# Designing a nanobody against a Corynebacterium IrrE-like domain

The target was an IrrE N-terminal-like domain-containing protein from Corynebacterium.

Target sequence: MDLDKLADLIGVRVVETKDLHPSHAGMYIHRRRLILLRAGLDDWNRRSVFAHELAHAYYHDEKHGDPRIENRANRWAAQLLITEDDYRSAELIHGSHPGAIAHELGVNIDVVHTWCDIRIHAGASIPIKYQRES

Starting nanobody, numbered sequentially along the chain: EVQLVESGGGLVQPGGSLRLSCAASGRTDSIFAMGWFRQAPGKGRELVASILRPGGSTYYPDSVEGRFTISRDNAKRMVYLQMNSLRAEDTAVYYCAALARLSSTSSAMYWGQGTQVTVSS

The predicted pose of the binder on its target:
């Protein structure tokens, strides 16, 4: 998914800045329909953070730090960033190794974990490692 | 490959209403988002409404908020734009657009041919 095209279609402006709180790689300001991304993020981290902030734009989120809102954003971002075909192709190359799959797909490892968790609840086939975790 | 066909444009008096329709065909299961854009003579194309396929979240710019409503009918593969309280400044060619996901990192934007909306007394 081309995230810049999606931002344009949903009326969200994106700005890179050095002036974020050290604990935040990105932020969404609903009143301004503005995503702030920390300048200097590597490509896969930037893509993962950008998709997460787009989730807040999609849901019109105004609160920050609520675990339920953050989990919803993580799940939405994972489904945006990972297709089943691309996951299966990465798994064929690397096996059921989430770090290697994340590197292949250009996302943070947490995105891969979230995506796999969604598939378990949908009854879809998943890697053996994820199927056996409690 | 997505094809989009708009209909419902025409001439209307100020304060009137129109409903635009967009029929989608082809690989419509790949569509992530749809929207309506407009382009007035001598101006750039601007977004006036969008709707995301998952969950149906919508967006409107301030210029049309409260007057325009986007909706979808997935069974008929249709997207609609209900335009109320129309003004002369709403006169434009209106385009349906679809953002299709091709892969984890790529997408395509598809456009209809456009339908003319003219608001004149």
């Amino acid at each position: 998914m081309d995230l810049d095209k999606l931002a344009d279609l949903i009326g969200v402006r994106v700005v890179e800045t050095k002036d974020l709180h050290p604990s935040h790689a990105g932020m969404y300001i609903h009143r301004r329909r503005l995503i702030l991304l920390r300048a200097g993020l590597d490509d896969w981290n930037r893509r993962s953070v950008f998709a997460h902030e787009l989730a807040h734009a999609y849901y019109h989120d105004e609160k920050h730090g609520d675990p339920r809102i953050e989990n919803r954003a993580n799940r939405w971002a994972a489904q945006l960033l990972i297709t089943e075909d691309d996951y299966r192709s990465a798994e064929l190359i690397h096996g059921s190794h989430p770090g290697a799959i994340a590197h292949e797909l250009g996302v943070n490892i947490d995105v891969v974990h979230t995506w796999c968790d969604i598939r378990i609840h949908a009854g879809a086939s998943i890697p053996i490692k994820y199927q056996r975790e409690s | 490959e997505v094809q989009l066909v708009e209909s419902g444009g025409g001439l209307v008096q100020p304060g009137g209403s129109l409903r635009l329709s967009c029929a989608a065909s082809g690989r419509t299961d790949s569509i992530f988002a749809m929207g309506w854009f407009r382009q007035a003579p001598g101006k750039g194309r601007e977004l006036v409404a969008s709707i995301l396929r998952p969950g149906g979240s919508t967006y409107y710019p301030d210029s049309v908020e409260g007057r325009f409503t986007i909706s979808r009918d997935n069974a008929k593969r249709m997207v609609y734009l209900q335009m109320n309280s129309l003004r002369a400044e709403d006169t434009a060619v209106y385009y349906c657009a679809a953002l299709a996901r091709l892969s984890s990192t790529s997408s395509a934007m598809y456009w209809g041919q456009g339908t003319q909306v003219t608001v004149s007394s």

Every structure here, and every gain or loss in binding, is a computational estimate rather than a measurement.

## The end of CDR2 and the CDR3 loop

The first candidate, Y59P, replaced a CDR2 tyrosine that rested against the target's Ile10, Gly11 and Arg33. One would expect this variant to bind more weakly than the starting design. Proline reached only the target's His60, and the binder's Ser57 and Arg101 lost hydrogen bonds to the target backbone. Its small ring probably could not cover the surface an aromatic one had.

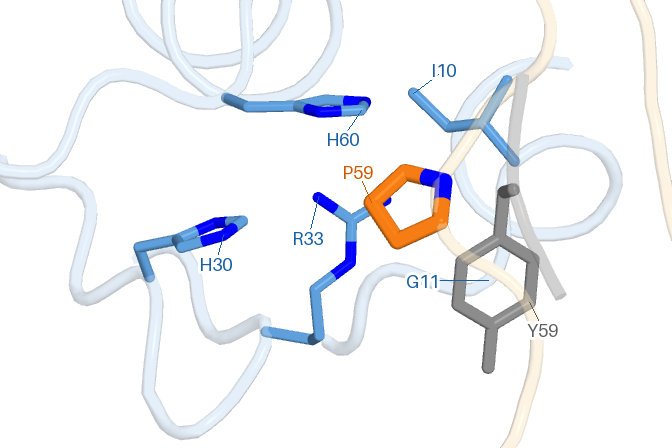
Y59P near the target's Ile10, Gly11, Arg33 and His60, with the old side chain gray, the new one orange and target residues blue. In every panel, a dashed line is a polar contact in that particular model; the discussion ignores those that don't recur across predictions.

S104L/S107Y changed two CDR3 serines. Ser104 hydrogen-bonded to the target's Met1, Arg47, Leu81, Thr83 and Asp86, while Ser107 touched Met1 and bonded to the backbone of Asp2. Compared with the starting design, this binder showed a large predicted loss of affinity. It could not be placed reliably on the target. Leucine's side chain cannot hydrogen-bond and tyrosine is much bulkier than serine, so either may be responsible.

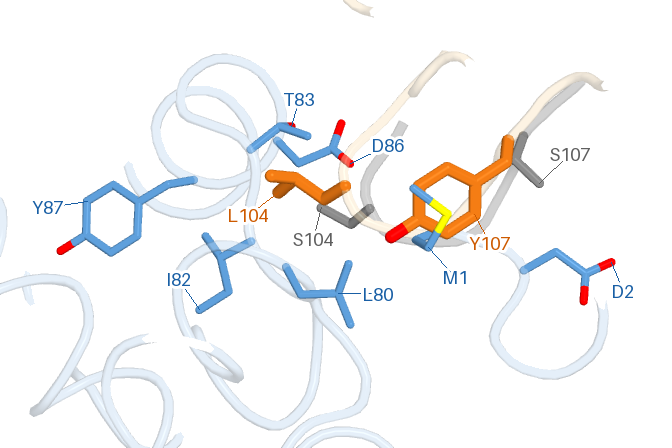
S104L/S107Y laid onto the earlier pose, near the target's Met1, Asp2, Thr83 and Asp86.

A33I/S57Y/R101Y/S104W altered all three loops. Ala33 touched the target's Leu9, Ser57 bonded to Tyr58, and Ser104 held its polar network. Arg101 lay against the target's Met1 and Thr83 and bonded to the backbone of Gln79 and Leu80. Honestly, the mutant looked like a big step backward in the predictions. No dependable complex emerged, perhaps because so many bulky groups crowded the interface.

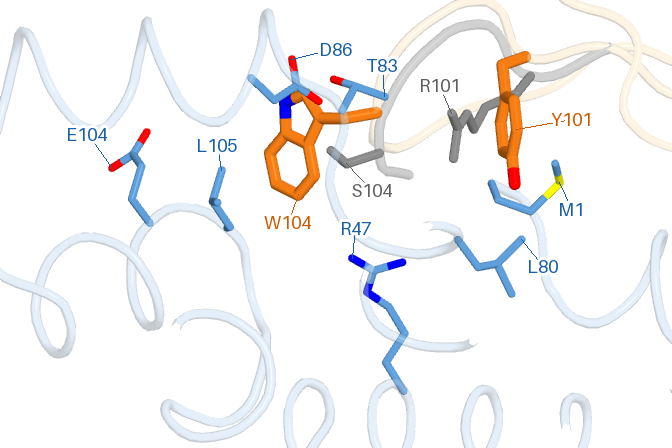
S104W and R101Y laid onto the earlier pose, near the target's Met1, Leu80, Thr83 and Asp86.

Next came L52I/P54S/R101W/S103G. Besides Arg101, it changed Leu52, which met the target's Ile10 and Tyr58, and Pro54 and Ser103, whose backbones bonded to Tyr58 and Met1 respectively. Its computed affinity was seemingly far lower than the starting design's. The binding mode was uncertain. Tryptophan may be a poor substitute for a flexible arginine reaching toward backbone oxygens, though it was not tested alone.

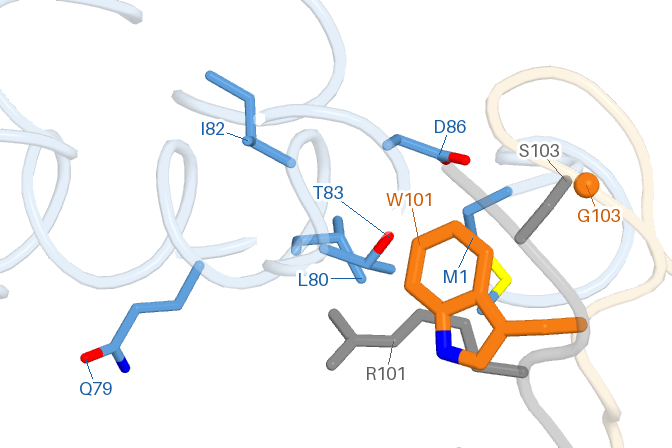
R101W and S103G near the target's Met1, Gln79, Leu80 and Thr83.

Y59W/S104Y enlarged both the ring beside the target's Ile10 and the serine bonded to its Asp86. One would expect this variant to bind much more weakly than the starting design. Again the model found no convincing arrangement. Tyrosine may simply be too long for the site at 104, but Trp59 could share the blame.

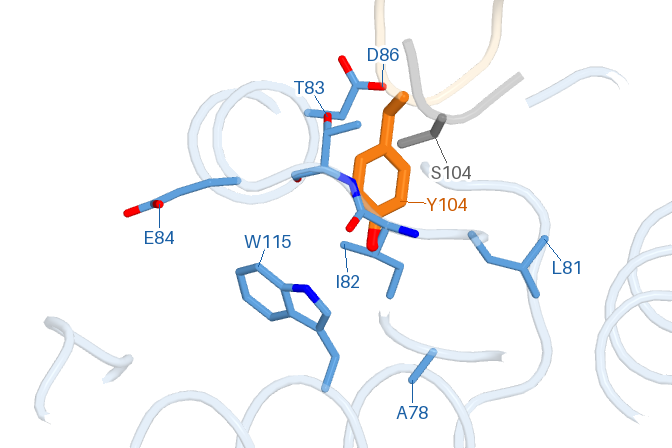
S104Y laid onto the earlier pose, near the target's Leu81, Thr83 and Asp86.

## The N-terminal helix and the tip of CDR2

G55V/L99T replaced Gly55, whose backbone bonded to the target's Tyr58, and Leu99, which nestled against its Met1, Lys5, Leu6 and Leu9. Relative to the starting design, the binder showed a steep drop in predicted affinity. Its position on the target was unresolved. Threonine offers less greasy surface to that helix, and valine cannot adopt many of glycine's backbone angles, so both are suspects.

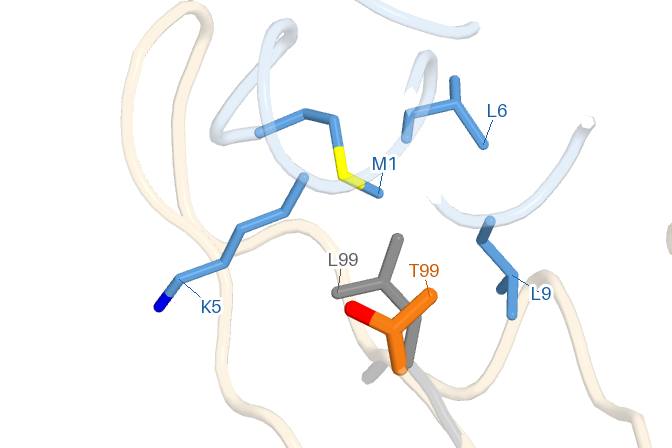
L99T laid onto the earlier pose, near the target's Met1, Lys5, Leu6 and Leu9.

F32V/R101Q shortened the arginine beside the target's Gln79 and Leu80, along with a CDR1 phenylalanine that touched the target's Met1, Leu6, Trp76 and Leu80. Frankly, the modelled mutant looked like a step backward. Val32 reached only Met1, while Gln101 kept most of arginine's contacts but lost the bond to Gln79. Uncovering the hydrophobic patch seems the likelier cost, although the swaps were not separated.

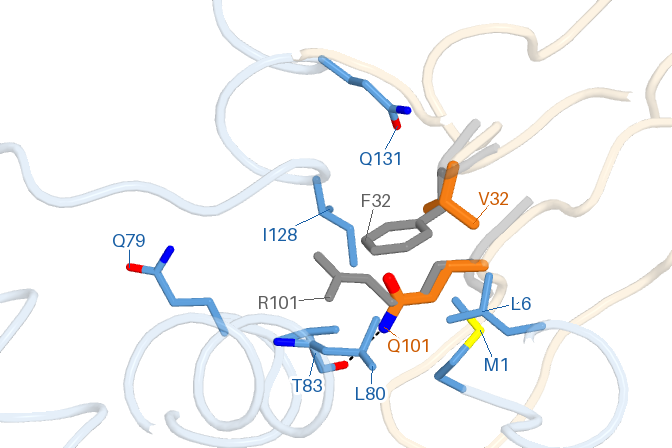
R101Q and F32V near the target's Met1, Leu6, Gln79 and Leu80.

G55T changed only the glycine whose backbone bonded to the target's Tyr58. Its predicted affinity appeared lower than the starting design's. Thr55 lost that bond and made no lasting contact in exchange. A branched side chain probably interferes with the shape this turn needs.

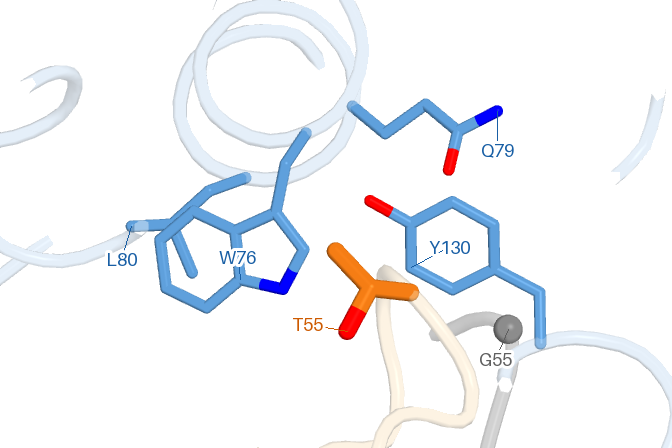
G55T, with the old binder laid onto the new pose, near the target's Trp76, Gln79 and Leu80.

## Around the target's Asp86, Tyr58 and Ile10

S57A/Y59F/S103G/S104H removed a hydroxyl at each position. Ser57 had bonded to the target's Tyr58, Tyr59 had covered Ile10, Gly11 and Arg33, Ser103 had bonded to Met1, and Ser104 had sat beside Asp86. One would expect this variant to bind more tightly than the starting design, and it became the best design so far.

His104 kept the bonds to the target's Met1 and Asp86 and reached Leu105, both touching it and bonding to its backbone. Phe59 settled against Ile10 and Tyr58, Ala57 stayed beside Tyr58, and Gly103 only grazed Met1. Histidine may suit its site by adding surface while remaining polar, but this candidate alone could not apportion the credit.

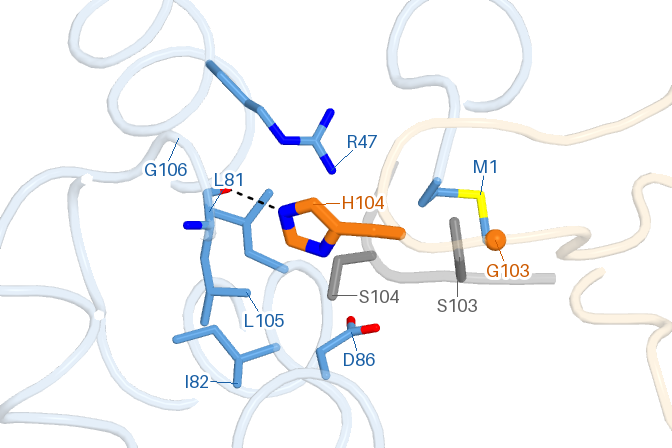
S104H and S103G near the target's Met1, Arg47, Asp86 and Leu105.

On that new background, P54R replaced the proline whose backbone bonded to the target's Tyr58. Compared with the best design so far, the binder showed a predicted loss of affinity. Arg54 kept the bond and also touched the target's Gln79, so the contacts do not explain the decline. Possibly the loop missed proline's stiffness.

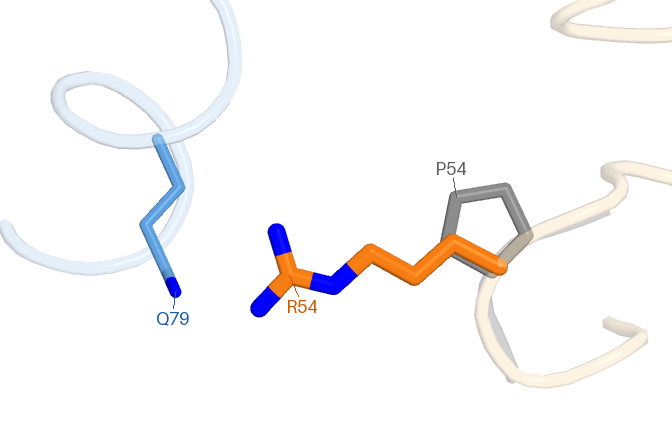
P54R beside the target's Gln79.

A33V/P54D/G55D/R101Y changed Ala33 beside the target's Leu9, Pro54 and Gly55 beside its Tyr58, and Arg101 beside its Met1, Leu80 and Thr83. Honestly, the prediction looked like a major setback from the best design so far. No trustworthy complex formed. Adjacent negative charges might distort the turn, and an aromatic at 101 was again among the suspects.

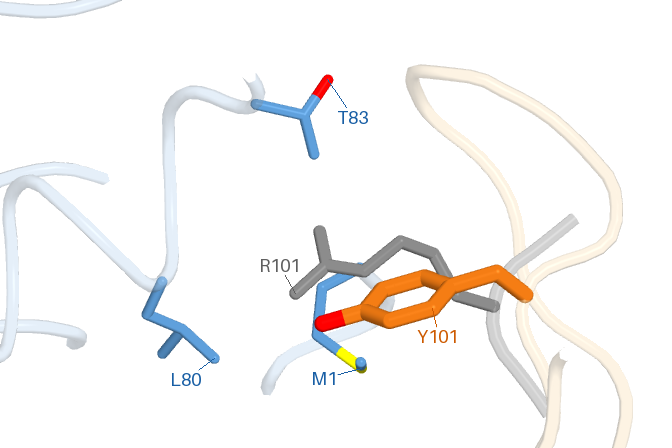
R101Y laid onto the earlier pose, near the target's Met1, Leu80 and Thr83.

F59Y restored the hydroxyl to the ring lying against the target's Ile10 and Tyr58. Its computed affinity was seemingly far below that of the best design so far. The ring returned to Ile10, Gly11 and Arg33 and left Tyr58. This single swap showed that Phe59 mattered on this background, probably because a purely hydrophobic ring can sit against both Ile10 and Tyr58.

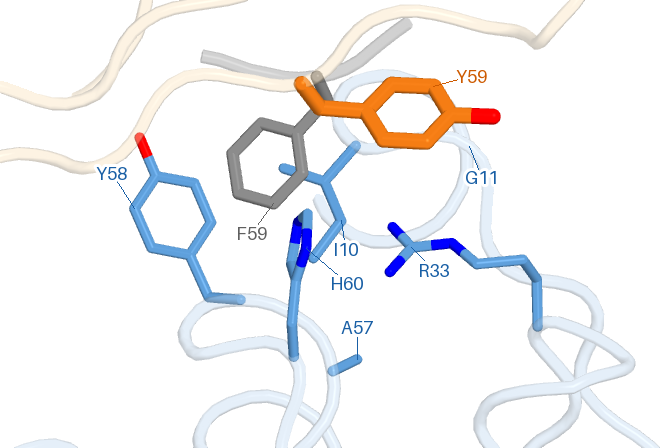
F59Y near the target's Ile10, Gly11, Arg33 and Tyr58.

P54D/F59Y/G103S/H104S combined three reversions with an aspartate. Pro54 had bonded to the target's Tyr58, Phe59 had met Ile10 and Tyr58, Gly103 had brushed Met1, and His104 had spanned Met1, Asp86 and Leu105. One would expect this variant to bind more weakly than the best design so far. The serines recovered their original bonds, but the Leu105 contact vanished, Tyr59 left Tyr58, and Asp54 made no stable contact. The loss was milder than with F59Y alone, suggesting that these effects do not simply add.

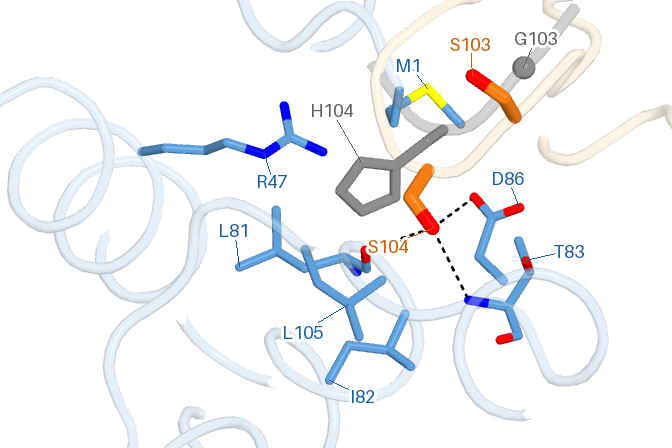
H104S and G103S near the target's Met1, Thr83, Asp86 and Leu105.

## The CDR2 turn and its neighbors

L52I/R53P changed Leu52, which touched the target's Ile10 and Tyr58, and Arg53, which had no consistent partner. Compared with the best design so far, this binder showed a predicted gain in affinity and took its place. Ile52 reached the target's Leu6 and Leu9 as well and gained a backbone bond to Tyr58, while Pro53 only skimmed Tyr58 and Trp76. Better hydrophobic fit, a stiffer loop or both could account for the gain.

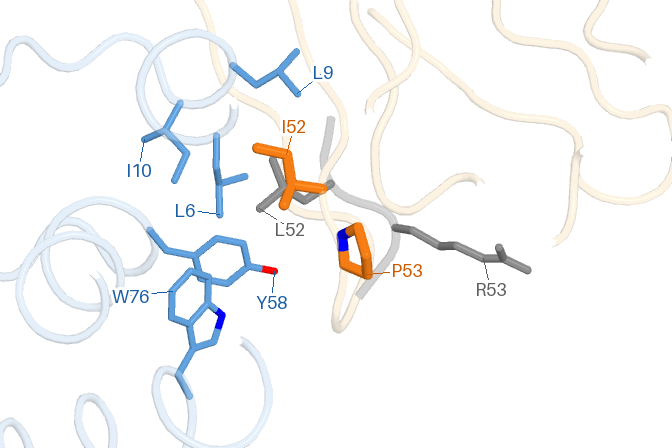
L52I/R53P near the target's Leu6, Leu9, Ile10, Tyr58 and Trp76.

P54R was then tried with Pro53 next door, replacing a proline that both touched the target's Tyr58 and bonded to it. In all honesty, the modelled mutant looked like an improvement, and it became the best design so far. Arg54 kept the backbone bond. The binder's Ala33 and Leu47 regained the target's Leu9 and Ile10 respectively, but Ile52 retreated to Tyr58 alone, so the contacts offer no clear explanation. Perhaps Pro53 now supplied the stiffness that was missing when the same swap was tried earlier.

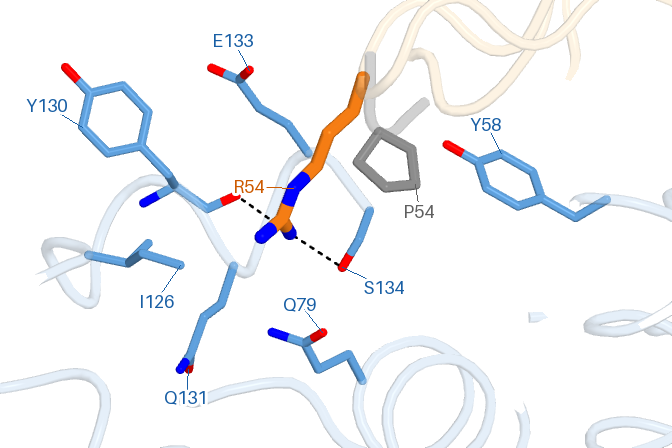
P54R near the target's Tyr58, Gln79, Tyr130 and Glu133.

I52L/T58I/L99G/T105R came next. Ile52 touched the target's Tyr58, Thr58 made a backbone bond to His60, Leu99 covered the N-terminal helix, and Thr105 lay loosely by Met1, Asp2 and Arg47. The predicted affinity was apparently far lower than that of the best design so far. The model could not settle on a binding mode. Stripping away Leu99's side chain is a plausible cause, though the other swaps may have contributed.

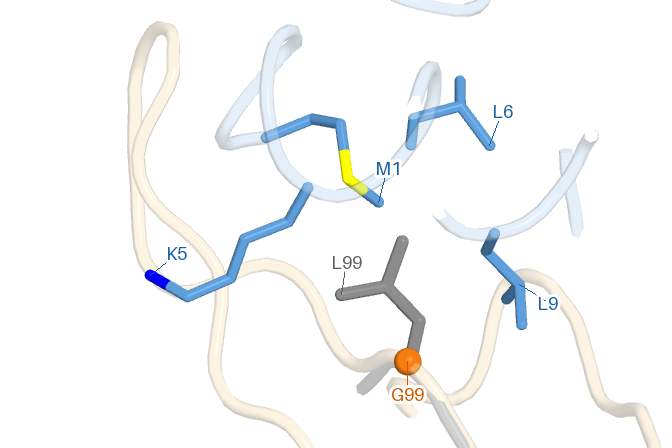
L99G laid onto the earlier pose, near the target's Met1, Lys5, Leu6 and Leu9.

R54Q/G55S replaced the arginine whose backbone bonded to the target's Tyr58 and the glycine that lightly touched the same residue. One would expect this variant to bind much more weakly than the best design so far. Its placement was unreliable. Every candidate that replaced Gly55 fared worse, hinting that the turn needs glycine, but losing Arg54 may also have mattered.

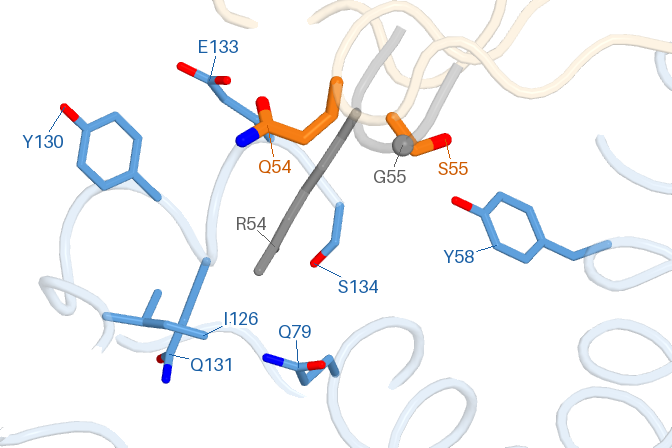
R54Q/G55S laid onto the earlier pose, near the target's Tyr58, Gln79, Tyr130 and Glu133.

## What this target wants

The best design overall carried L52I/R53P/P54R/S57A/Y59F/S103G/S104H. It was predicted to bind far better than the starting nanobody, with a confidently modelled interface.

Final sequence: EVQLVESGGGLVQPGGSLRLSCAASGRTDSIFAMGWFRQAPGKGRELVASIIPRGGATFYPDSVEGRFTISRDNAKRMVYLQMNSLRAEDTAVYYCAALARLGHTSSAMYWGQGTQVTVSS

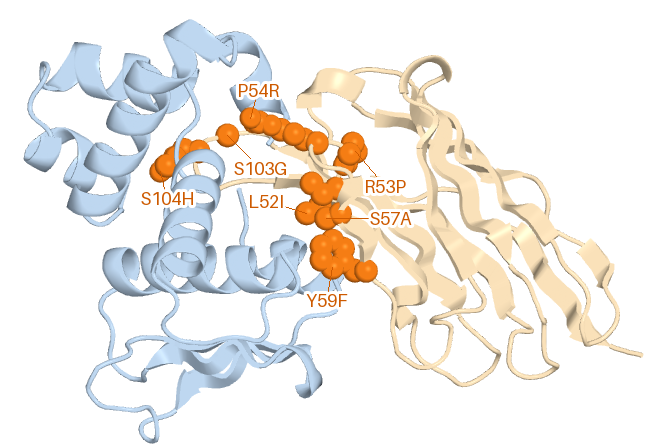
The final complex, with the target pale blue, the binder pale orange and side chains that differ from the start as orange spheres.

The predictions favor hydrophobic cover for the target's N-terminus and first helix. The binder's Phe32 and Leu99 shared Met1 and Leu6, while Ala33, Ser50 and the framework's Phe37 and Leu47 surrounded Leu9. Candidates that shrank Phe32 or Leu99 all fared worse, though each carried other swaps.

Around the target's Ile10 and Tyr58, the clearest preference was phenylalanine over tyrosine at binder position 59, with Ile52 and Ala57 nearby. The CDR2 turn did best with Pro53, Arg54 and Gly55, and Arg54 helped only after L52I/R53P. At the edge, the binder's Glu65 formed a salt bridge with the target's Arg33.

In CDR3, the predictions favor hydrogen-bonding side chains: Arg101 reaching the target's Leu80 backbone, His104 between its Asp86 and Leu105, and Ser107 by its Asp2. They argue against replacing Gly55 or putting proline at 59 and, on the weaker evidence of combined swaps, against aromatics at 101 and leucine, tyrosine or tryptophan at 104.